A design review of an antibody Fv against ATP synthase subunit delta

The target was ATP synthase subunit delta from Lachnospiraceae, possibly one domain of it: MVIKMQQTAVHNNAVVLSELPVERSEVSGVLKTIESEPLLMEFLMSPVIFYRKKEAVEKKISKAAGLSKTMTGFLLVMIRNHNERIIPDILREYLRLEDEKAGILKAELFYTDEGNLEADKKKAKASLEKLFPDAKFDFAVHQDKNLIGGYLVRCKNFEIDRSYKGQLRQLQNKLYGR

The starting binder was an antibody Fv, with VH and VL numbered sequentially along each chain: VH: QVQLVQSGAEVKKPGSSVKVSCKASGGTLLLRPVSWVRQAPGQGLEWMGWILRVLDKTNYAQKFQGRVIITADESSNTAYMELNSLKSEDTAVYYCAKRRDPDLNDDSDTYYSGLDIWGQGTMVTVSS VL: DIVLTQTPLSLPVSLGDQASISCRSSQSLLDSDGNTELHWYLQKPGQSPKLLIYKVSNRFSGVPDRFSGSGSGTDFTLKISRVEAEDLGVYFCSQDPRGRTITFGAGTKLELK

Modelled complex:
């Protein structure tokens, strides 16, 4: 129940934000600013700091991040309504919604050898294009040497496992009836 | 790319104070802690404290508590370290250092951890 | 207060040697997010310290692959597989938890025999 209510509040506020005249780049920028210095969120979430001081700090953060008046106003409303804790989640959901409107899907590529990264990315993209023919892909790449070799790509609820670890597991299952 | 440029070398008498400046270009000092680290001749690195200007929050190493004042001026994008009641043991090179900011205009930017931006250092000599 | 103890304090080598430097923390450096903010710096004579390895094992940009870091909890190691002349200098480990104090080890001087 509690988790479901927080997800609904996150989504609803992200939809509100998506209907405001804000740029994707400024939302991405403030999210990066907040994530790069955890002391900023620790300050905003403190129950012993007066609203006016939180407001003054948020205005400085907004100015330093080059935020529009509208984006700054949205963040101040979140602080006034005691929604500081979910601000990062709201911003991430907004970015997901905007990418969906643009037909951009997030894909996670797990690779083993950096020398093969561009080739693996090309193969992963081709495989994903078969599953999502009208989509564009934004790849987040991660090295995972535990795959032994090859790569693994995830997009939405699909996983394409071209790793040596996956192939060895399937061969093992075939030989031992697992 | 942020660069940190420090003020020039100083010679001071015991009992006096020194104030070293650290000016940033290519980025802001507002949003990340700016640390001060010193190194006596032939010795190791010694963290003195940091300031996070946007929160007006400082944190000082216990050894320097009561003697060090770290400030930052947003308009000049400059941090300062003032060390009072100087002793000959305070003869050292003083560095400012920080973590770099992420590139807010590059969604693919992976920023690093640790103090990856250092000033050139400021020699402070305390002698009678 | 976290104390970092480096060993050895001086490490004489010949070029081409393998070198190993230890850093031991008085407390575990594993944070609640599963991260360990343990870093290695190299200071060459007359220069500012330069970041070499961050978060235990990640090479900073431009750092050759002959440098590697490892360890967890309280025990950490920096290794150089083949020492080159440009590797000479003083190596420092550091712990740098966000929002808290920063600590440096005493340093290890890598020098020619």
């Amino acid at each position: 129940m509690v988790i479901k209510m927080q997800q609904t509040a996150v989504h609803n506020n992200a939809v509100v934000l998506s209907e405001l005249p804000v740029e994707r780049s400024e939302v991405s920028g403030v999210l990066k600013t907040i994530e790069s210095e955890p002391l900023l969120m620790e300050f905003l979430m403190s129950p012993v700091i007066f609203y006016r001081k939180k407001e003054a700090v948020e205005k400085k953060i907004s100015k330093a991040a080059g935020l529009s008046k509208t984006m700054t106003g949205f963040l101040l409303v979140m602080i006034r309504n005691h929604n500081e804790r979910i601000i990062p989640d709201i911003l991430r959901e907004y970015l997901r919604l905007e990418d969906e409107k643009a037909g951009i899907l997030k894909a996670e590529l797990f690779y083993t050898d950096e020398g093969n990264l561009e080739a693996d990315k090309k193969k992963a993209k081709a495989s994903l294009e078969k599953l999502f023919p009208d989509a564009k892909f934004d790849f987040a790449v991660h090295q995972d040497k535990n795959l032994i070799g090859g790569y693994l790509v995830r997009c939405k609820n699909f996983e394409i496992d071209r790793s040596y670890k996956g192939q060895l597991r399937q061969l093992q299952n075939k030989l031992y009836g697992r | 790319q942020v660069q940190l440029v420090q003020s020039g070398a100083e010679v001071k008498k015991p009992g006096s104070s020194v104030k070293v400046s650290c000016k940033a270009s290519g980025g802001t000092l507002l949003l990340r802690p700016v640390s001060w680290v010193r190194q006596a001749p032939g010795q190791g690195l010694e963290w003195m404290g940091w300031i996070l200007r946007v929160l007006d929050k400082t944190n000082y190493a216990q050894k320097f508590q009561g003697r060090v004042i770290i400030t930052a001026d947003e308009s000049s994008n400059t941090a300062y370290m003032e060390l009072n009641s100087l002793k000959s043991e305070d003869t050292a090179v003083y560095y400012c250092a920080k973590r770099r900011d992420p590139d807010l205009n590059d969604d693919s930017d992976t920023y690093y951890s640790g103090l990856d931006i250092w000033g050139q250092g400021t020699m402070v000599t305390v002698s009678s | 207060d976290i104390v970092l103890t480096q060993t050895p304090l001086s490490l004489p080598v010949s070029l081409g040697d393998q070198a190993s430097i230890s850093c031991r923390s008085s407390q575990s450096l594993l944070d609640s997010d599963g991260n360990t903010e343990l870093h290695w710096y190299l200071q060459k004579p007359g220069q500012s310290p330069k970041l070499l390895i961050y978060k235990v094992s990640n090479r900073f940009s431009g750092v050759p692959d002959r440098f590697s870091g490892s360890g967890s909890g309280t025990d950490f190691t920096l290794k150089i597989s083949r020492v080159e002349a440009e590797d000479l200098g003083v190596y420092f480990c550091s712990q740098d938890p966000r929002g808290r104090t920063i600590t440096f080890g005493a340093g290890t001087k890598l020098e020619l025999k």

No binding was measured for anything described here; the structures and the effects of every change are computed predictions.

The variant with VH L52F and VH R99K was predicted to bind the target better than the starting design, and both substitutions were carried forward. Position 52 sits in CDR-H2, where the leucine had rested against the target's L39. The phenylalanine reached E37 and L40 as well. Position 99, in CDR-H3, had no steady target contact before or after. The broader aromatic face at 52 probably helped on this greasy patch, though the two changes were not separated.

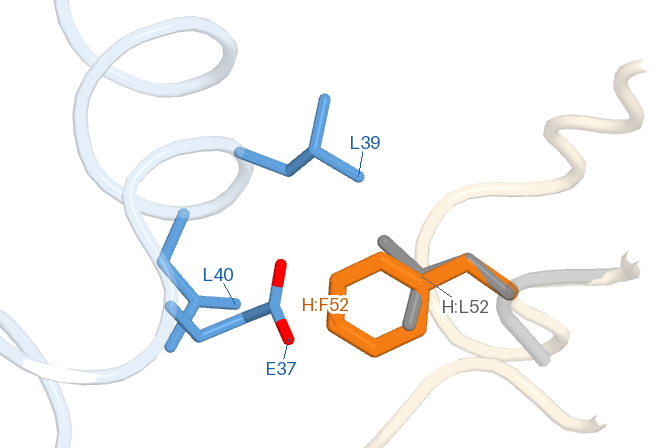
VH L52F, with the old side chain in gray, the new one in orange and the target's E37, L39 and L40 in blue. These views use one predicted model apiece and draw its polar contacts as dashes; only those that persist from model to model count as bonds in the text.

Carrying VH L104F, the binder was predicted to be stronger than the running best, and the substitution was kept. Position 104 is in CDR-H3. Its leucine had touched only the target's G29, whereas the phenylalanine also met E26, A65 and L67. Nearby, VH D103 gained a backbone hydrogen bond to the target's K32. As this was a single change, the gain belongs to it, and the likely reason is the larger hydrophobic surface that phenylalanine offers.

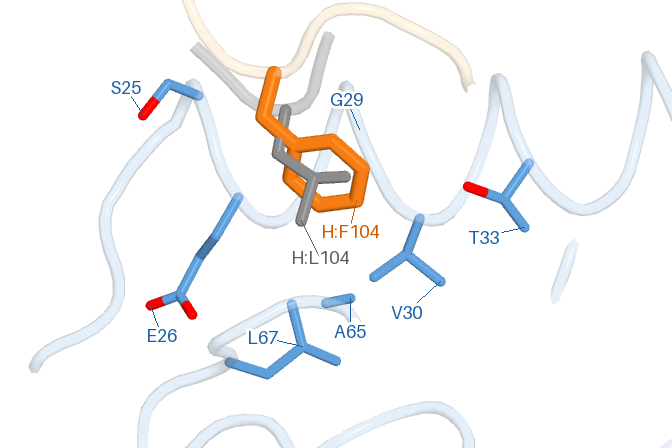
VH L104F beside the target's S25, E26, G29, V30, T33, A65 and L67.

The complex between the target and the VH F52Y variant was predicted to be about as tight as the running best, which stayed as it was. Tyrosine at this CDR-H2 position kept the contacts phenylalanine had made with the target's E37, L39 and L40. Elsewhere, contacts were traded: VH F104 gained backbone hydrogen bonds to S25 and E26, while VH R32 lost its bond to the backbone of S36. The shared aromatic ring may explain the similar result, with the added hydroxyl bringing no clear benefit.

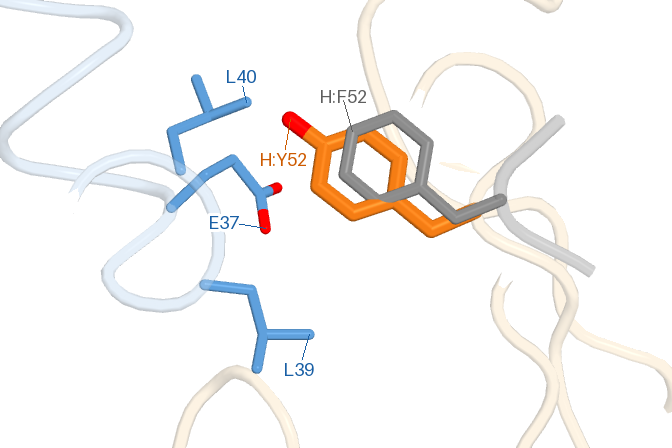
VH F52Y with the target's E37, L39 and L40.

VL G99S was expected to leave binding about as it was, so it was not adopted. This CDR-L3 glycine had only grazed the target's L39, and serine made a fuller contact with the same leucine. A small polar side chain has little to offer a leucine, which may be why the extra contact brought no predicted gain.

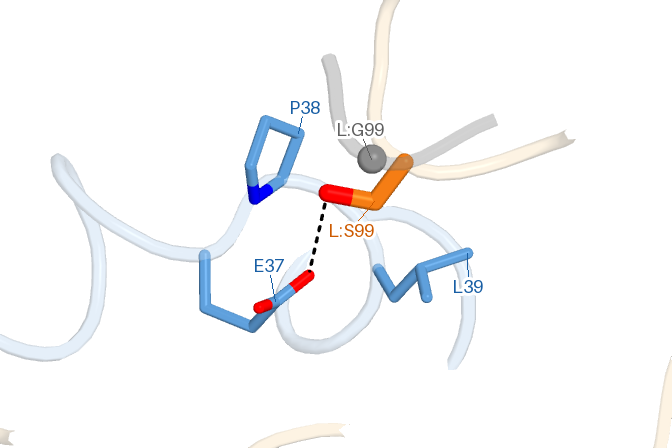
VL G99S near the target's P38 and L39, with E37 also shown.

The variant with VH V54I and VH P102L was predicted to bind far worse, and the running best was retained. At 54, in CDR-H2, isoleucine kept valine's contacts with the target's K60 and I61. At 102, in CDR-H3, leucine still met T33 but lost K32. VH F104 shifted its contacts from E26 and G29 to V30 and T33, and the backbone hydrogen bond from VH D103 to K32 disappeared. The blame cannot be divided between the two substitutions, and these contacts do not fully explain so large a drop.

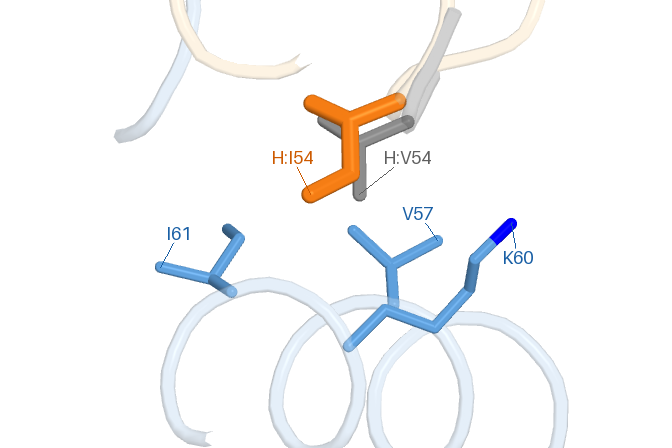
VH V54I against the target's V57, K60 and I61.

Carrying VH L31D, VH R32A and VH S108L, the binder was predicted to be far weaker than the running best and was set aside. In CDR-H1, L31 had lain against the target's I61 and A64, while R32 had formed a salt bridge with E37 and a hydrogen bond to the backbone of S36. In CDR-H3, the backbone of S108 had bonded to K32. The model gave no dependable placement for the variant, so its new contacts cannot be read. An acid facing hydrophobic residues and the loss of arginine's charge are both plausible causes, but the changes came together.

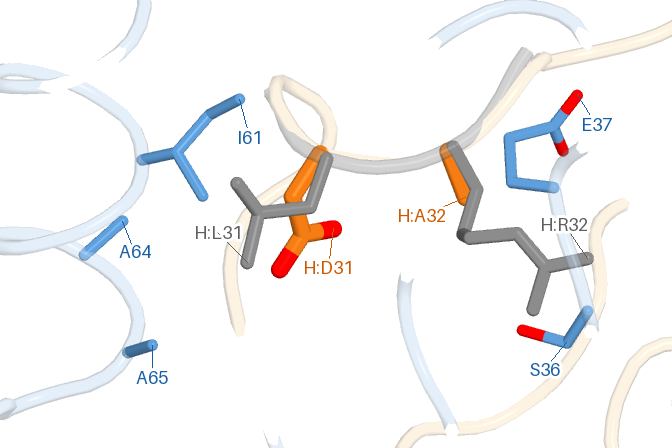
VH L31D and VH R32A, laid onto the earlier design's pose, with the target's S36, E37, I61, A64 and A65.

The complex between the target and the VH R32Y variant was predicted to be far less tight than the running best, so R32 stayed. This CDR-H1 arginine had held the target's E37 through a salt bridge and the backbone of S36 through a hydrogen bond. Again no reliable pose emerged, and tyrosine's contacts remain unknown. Here the substitution stood alone, and the likeliest reason is that tyrosine lacks the positive charge to pair with E37.

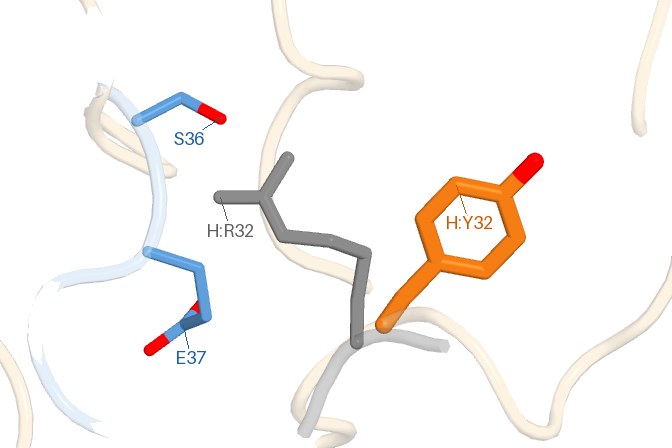
VH R32Y, laid onto the earlier design's pose, with the target's S36 and E37.

VH F52L, VH F104L and VL R100K were together expected to weaken binding greatly, and none was carried forward. Leucine at 52 kept the target's L39 but lost E37 and L40. Leucine at 104 kept G29 and gained K32, but lost E26, A65 and L67. In CDR-L3, R100 had made a salt bridge with the target's E42, and lysine there found no steady contact. Less hydrophobic cover probably contributed, though the share of each change is unknown.

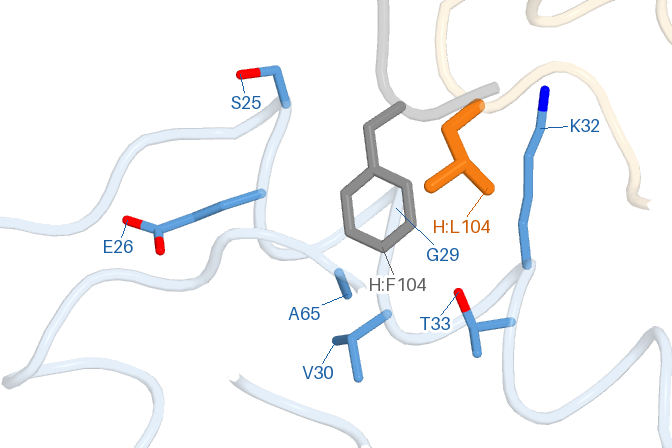
VH F104L with the target's S25, E26, G29, V30, K32, T33 and A65.

The variant with VH F52R and VL R100H was predicted to bind far worse, leaving the running best unchanged. F52 had covered the target's L39 and L40 and touched E37; VL R100 had paired with E42. No trustworthy pose was obtained, so neither replacement's contacts can be described. A charged side chain in place of an aromatic one is a poor match for the two leucines, which may account for part of the loss, but the VL change cannot be excluded.

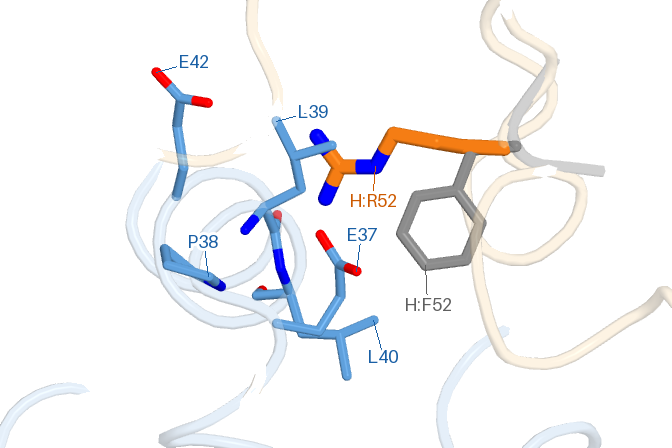
VH F52R, laid onto the earlier design's pose, with the target's E37, P38, L39, L40 and E42.

Carrying VH P33K, VH F52L and VH F104L, the binder was predicted to be far weaker than the running best and went no further. In CDR-H1, lysine at 33 still touched the target's E37, as proline had. Leucine at 52 lost L40, and leucine at 104 again gave up E26, A65 and L67 while gaining K32. VH R32 exchanged its salt bridge with E37 for contact with S36. The smaller side chains at 52 and 104 probably hurt, but the effect of P33K cannot be isolated.

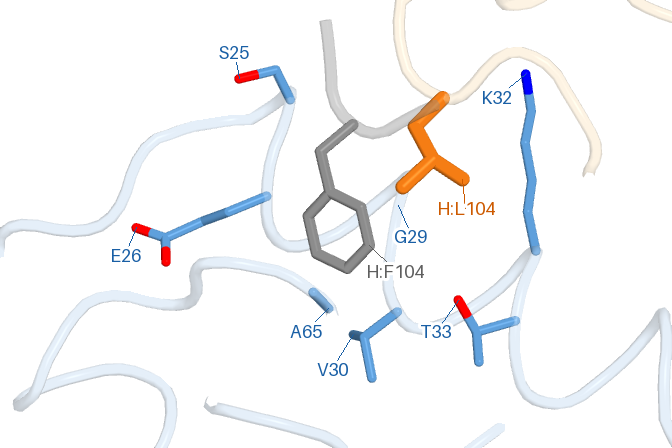
VH F104L, from the variant that also carried VH P33K and VH F52L, with the target's S25, E26, G29, V30, K32, T33 and A65.

The complex between the target and the variant with VH R53P, VH D56E and VH S113E was predicted to be tighter than the running best, and all three substitutions were carried forward. In CDR-H2, position 53 had no steady contact before or after, while E56 formed a salt bridge with the target's K53, which D56 had scarcely reached. In CDR-H3, S113 had made no steady contact, but E113 hydrogen-bonded to S36. The new polar contacts offer a plausible reason, though no single change can take the credit.

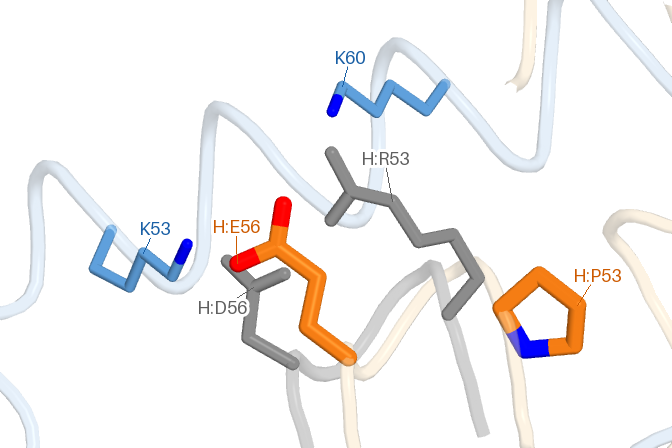
VH R53P and VH D56E near the target's K53 and K60.

VH T28I and VH V54T were together expected to weaken binding severely, and the running best stood. In CDR-H1, isoleucine at 28 kept threonine's contact with the target's A64. In CDR-H2, threonine at 54 touched V57 and I61 but no longer K60. Neighboring VH L31 lost both A64 and A65. Threonine's polarity may suit this hydrophobic pocket less well than valine, but the paired changes leave that uncertain.

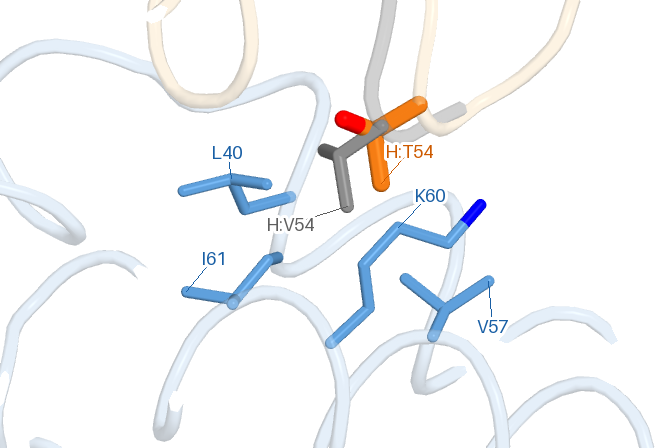
VH V54T with the target's L40, V57, K60 and I61.

The VH D107E variant was predicted to bind about as well as the running best, so D107 was retained. This CDR-H3 aspartate formed a salt bridge with the target's R24 and touched S25. Glutamate kept both interactions, added contact with S28 and gained a backbone hydrogen bond to K32. Both side chains carry the negative charge that R24 calls for, which may be why the outcome hardly moved.

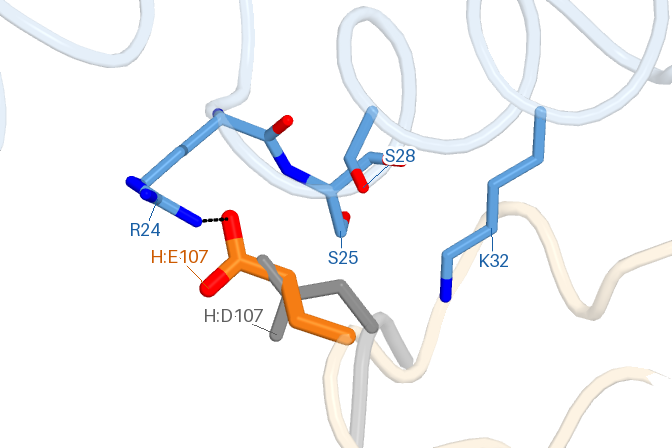
VH D107E with the target's R24, S25, S28 and K32.

Carrying VH L31A and VH F104I, the binder was predicted to be far weaker than the running best, and both changes were dropped. L31 had met the target's I61, A64 and A65; alanine kept none of these. F104 had touched G29, V30, A65 and L67 and made backbone hydrogen bonds to S25 and E26, whereas isoleucine kept only G29. The loss of hydrophobic contact at both sites is the likely reason, with their shares unresolved.

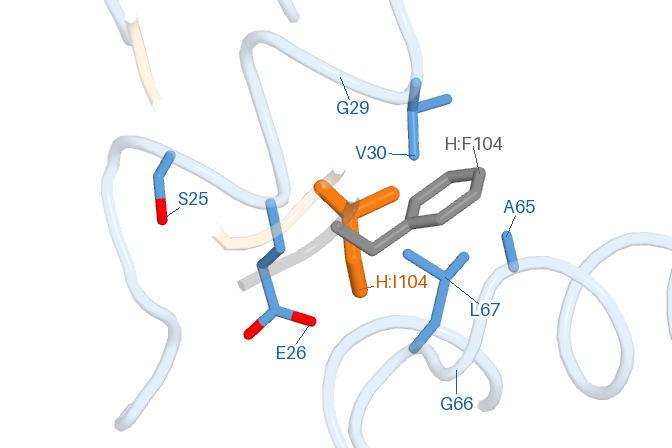
VH F104I with the target's S25, E26, G29, V30, A65, G66 and L67.

The complex between the target and the variant with VH L31A and VH E113D was predicted to be less tight than the running best, and neither substitution was adopted. Alanine at 31 retained only a glancing touch on the target's I61. Aspartate at 113 lost the hydrogen bond and contact that glutamate had made with S36. Both replacements are smaller, and their shorter reach may explain the drop, but the two effects were not separated.

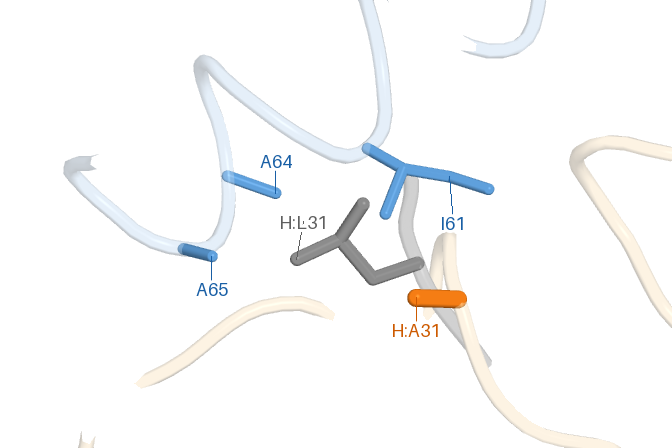
VH L31A with the target's I61, A64 and A65.

The overall best design therefore carried VH L52F, R53P, D56E, R99K, L104F and S113E, with VL unchanged. It was predicted to bind far better than the starting design: VH: QVQLVQSGAEVKKPGSSVKVSCKASGGTLLLRPVSWVRQAPGQGLEWMGWIFPVLEKTNYAQKFQGRVIITADESSNTAYMELNSLKSEDTAVYYCAKKRDPDFNDDSDTYYEGLDIWGQGTMVTVSS VL: DIVLTQTPLSLPVSLGDQASISCRSSQSLLDSDGNTELHWYLQKPGQSPKLLIYKVSNRFSGVPDRFSGSGSGTDFTLKISRVEAEDLGVYFCSQDPRGRTITFGAGTKLELK

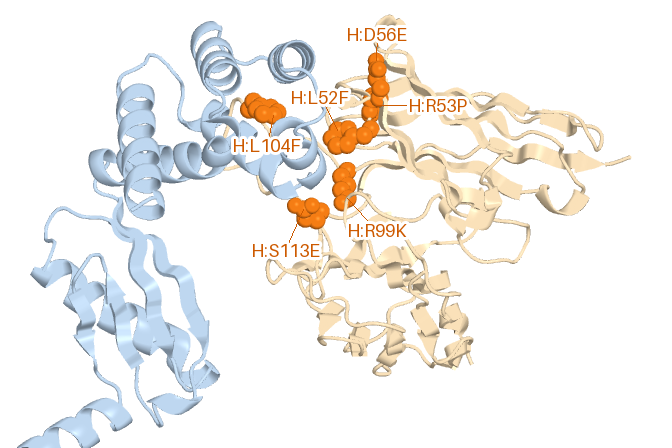
The whole final complex, with the target in pale blue, the binder in pale orange and the side chains that differ from the start as orange spheres.

For this target, the predictions favor a VH-led interface that joins hydrophobic cover to a few well-placed charges. Position 52 wants an aromatic side chain over the target's L39 and L40: phenylalanine and tyrosine came out alike, while leucine and arginine appeared only in weaker combinations. Position 104 wants phenylalanine near G29, V30, A65 and L67; the gain over leucine was seen in isolation. Position 31 probably wants leucine against I61, A64 and A65, since alanine and aspartate both accompanied losses, though never alone. VH W50 and L55 add hydrophobic contact around L39 but were not varied.

Among the charged positions, R32 deserves the most protection, because replacing it with tyrosine alone was predicted to be very costly beside E37. An acid at 107 suits R24, whether aspartate or glutamate. Glutamates at 56 and 113 are reasonable choices for reaching K53 and S36, though their separate value is unproven. VL R98 also touches P38 and was not tested, while changes at VL R100 appeared only in weaker combinations. The predictions advise against shrinking the hydrophobic side chains at 31, 52 and 104, placing charge at 31 or 52, or removing the positive charge at 32. Changes at 54 and 102 call for caution, since every variant containing one was predicted to be much weaker, always alongside another substitution.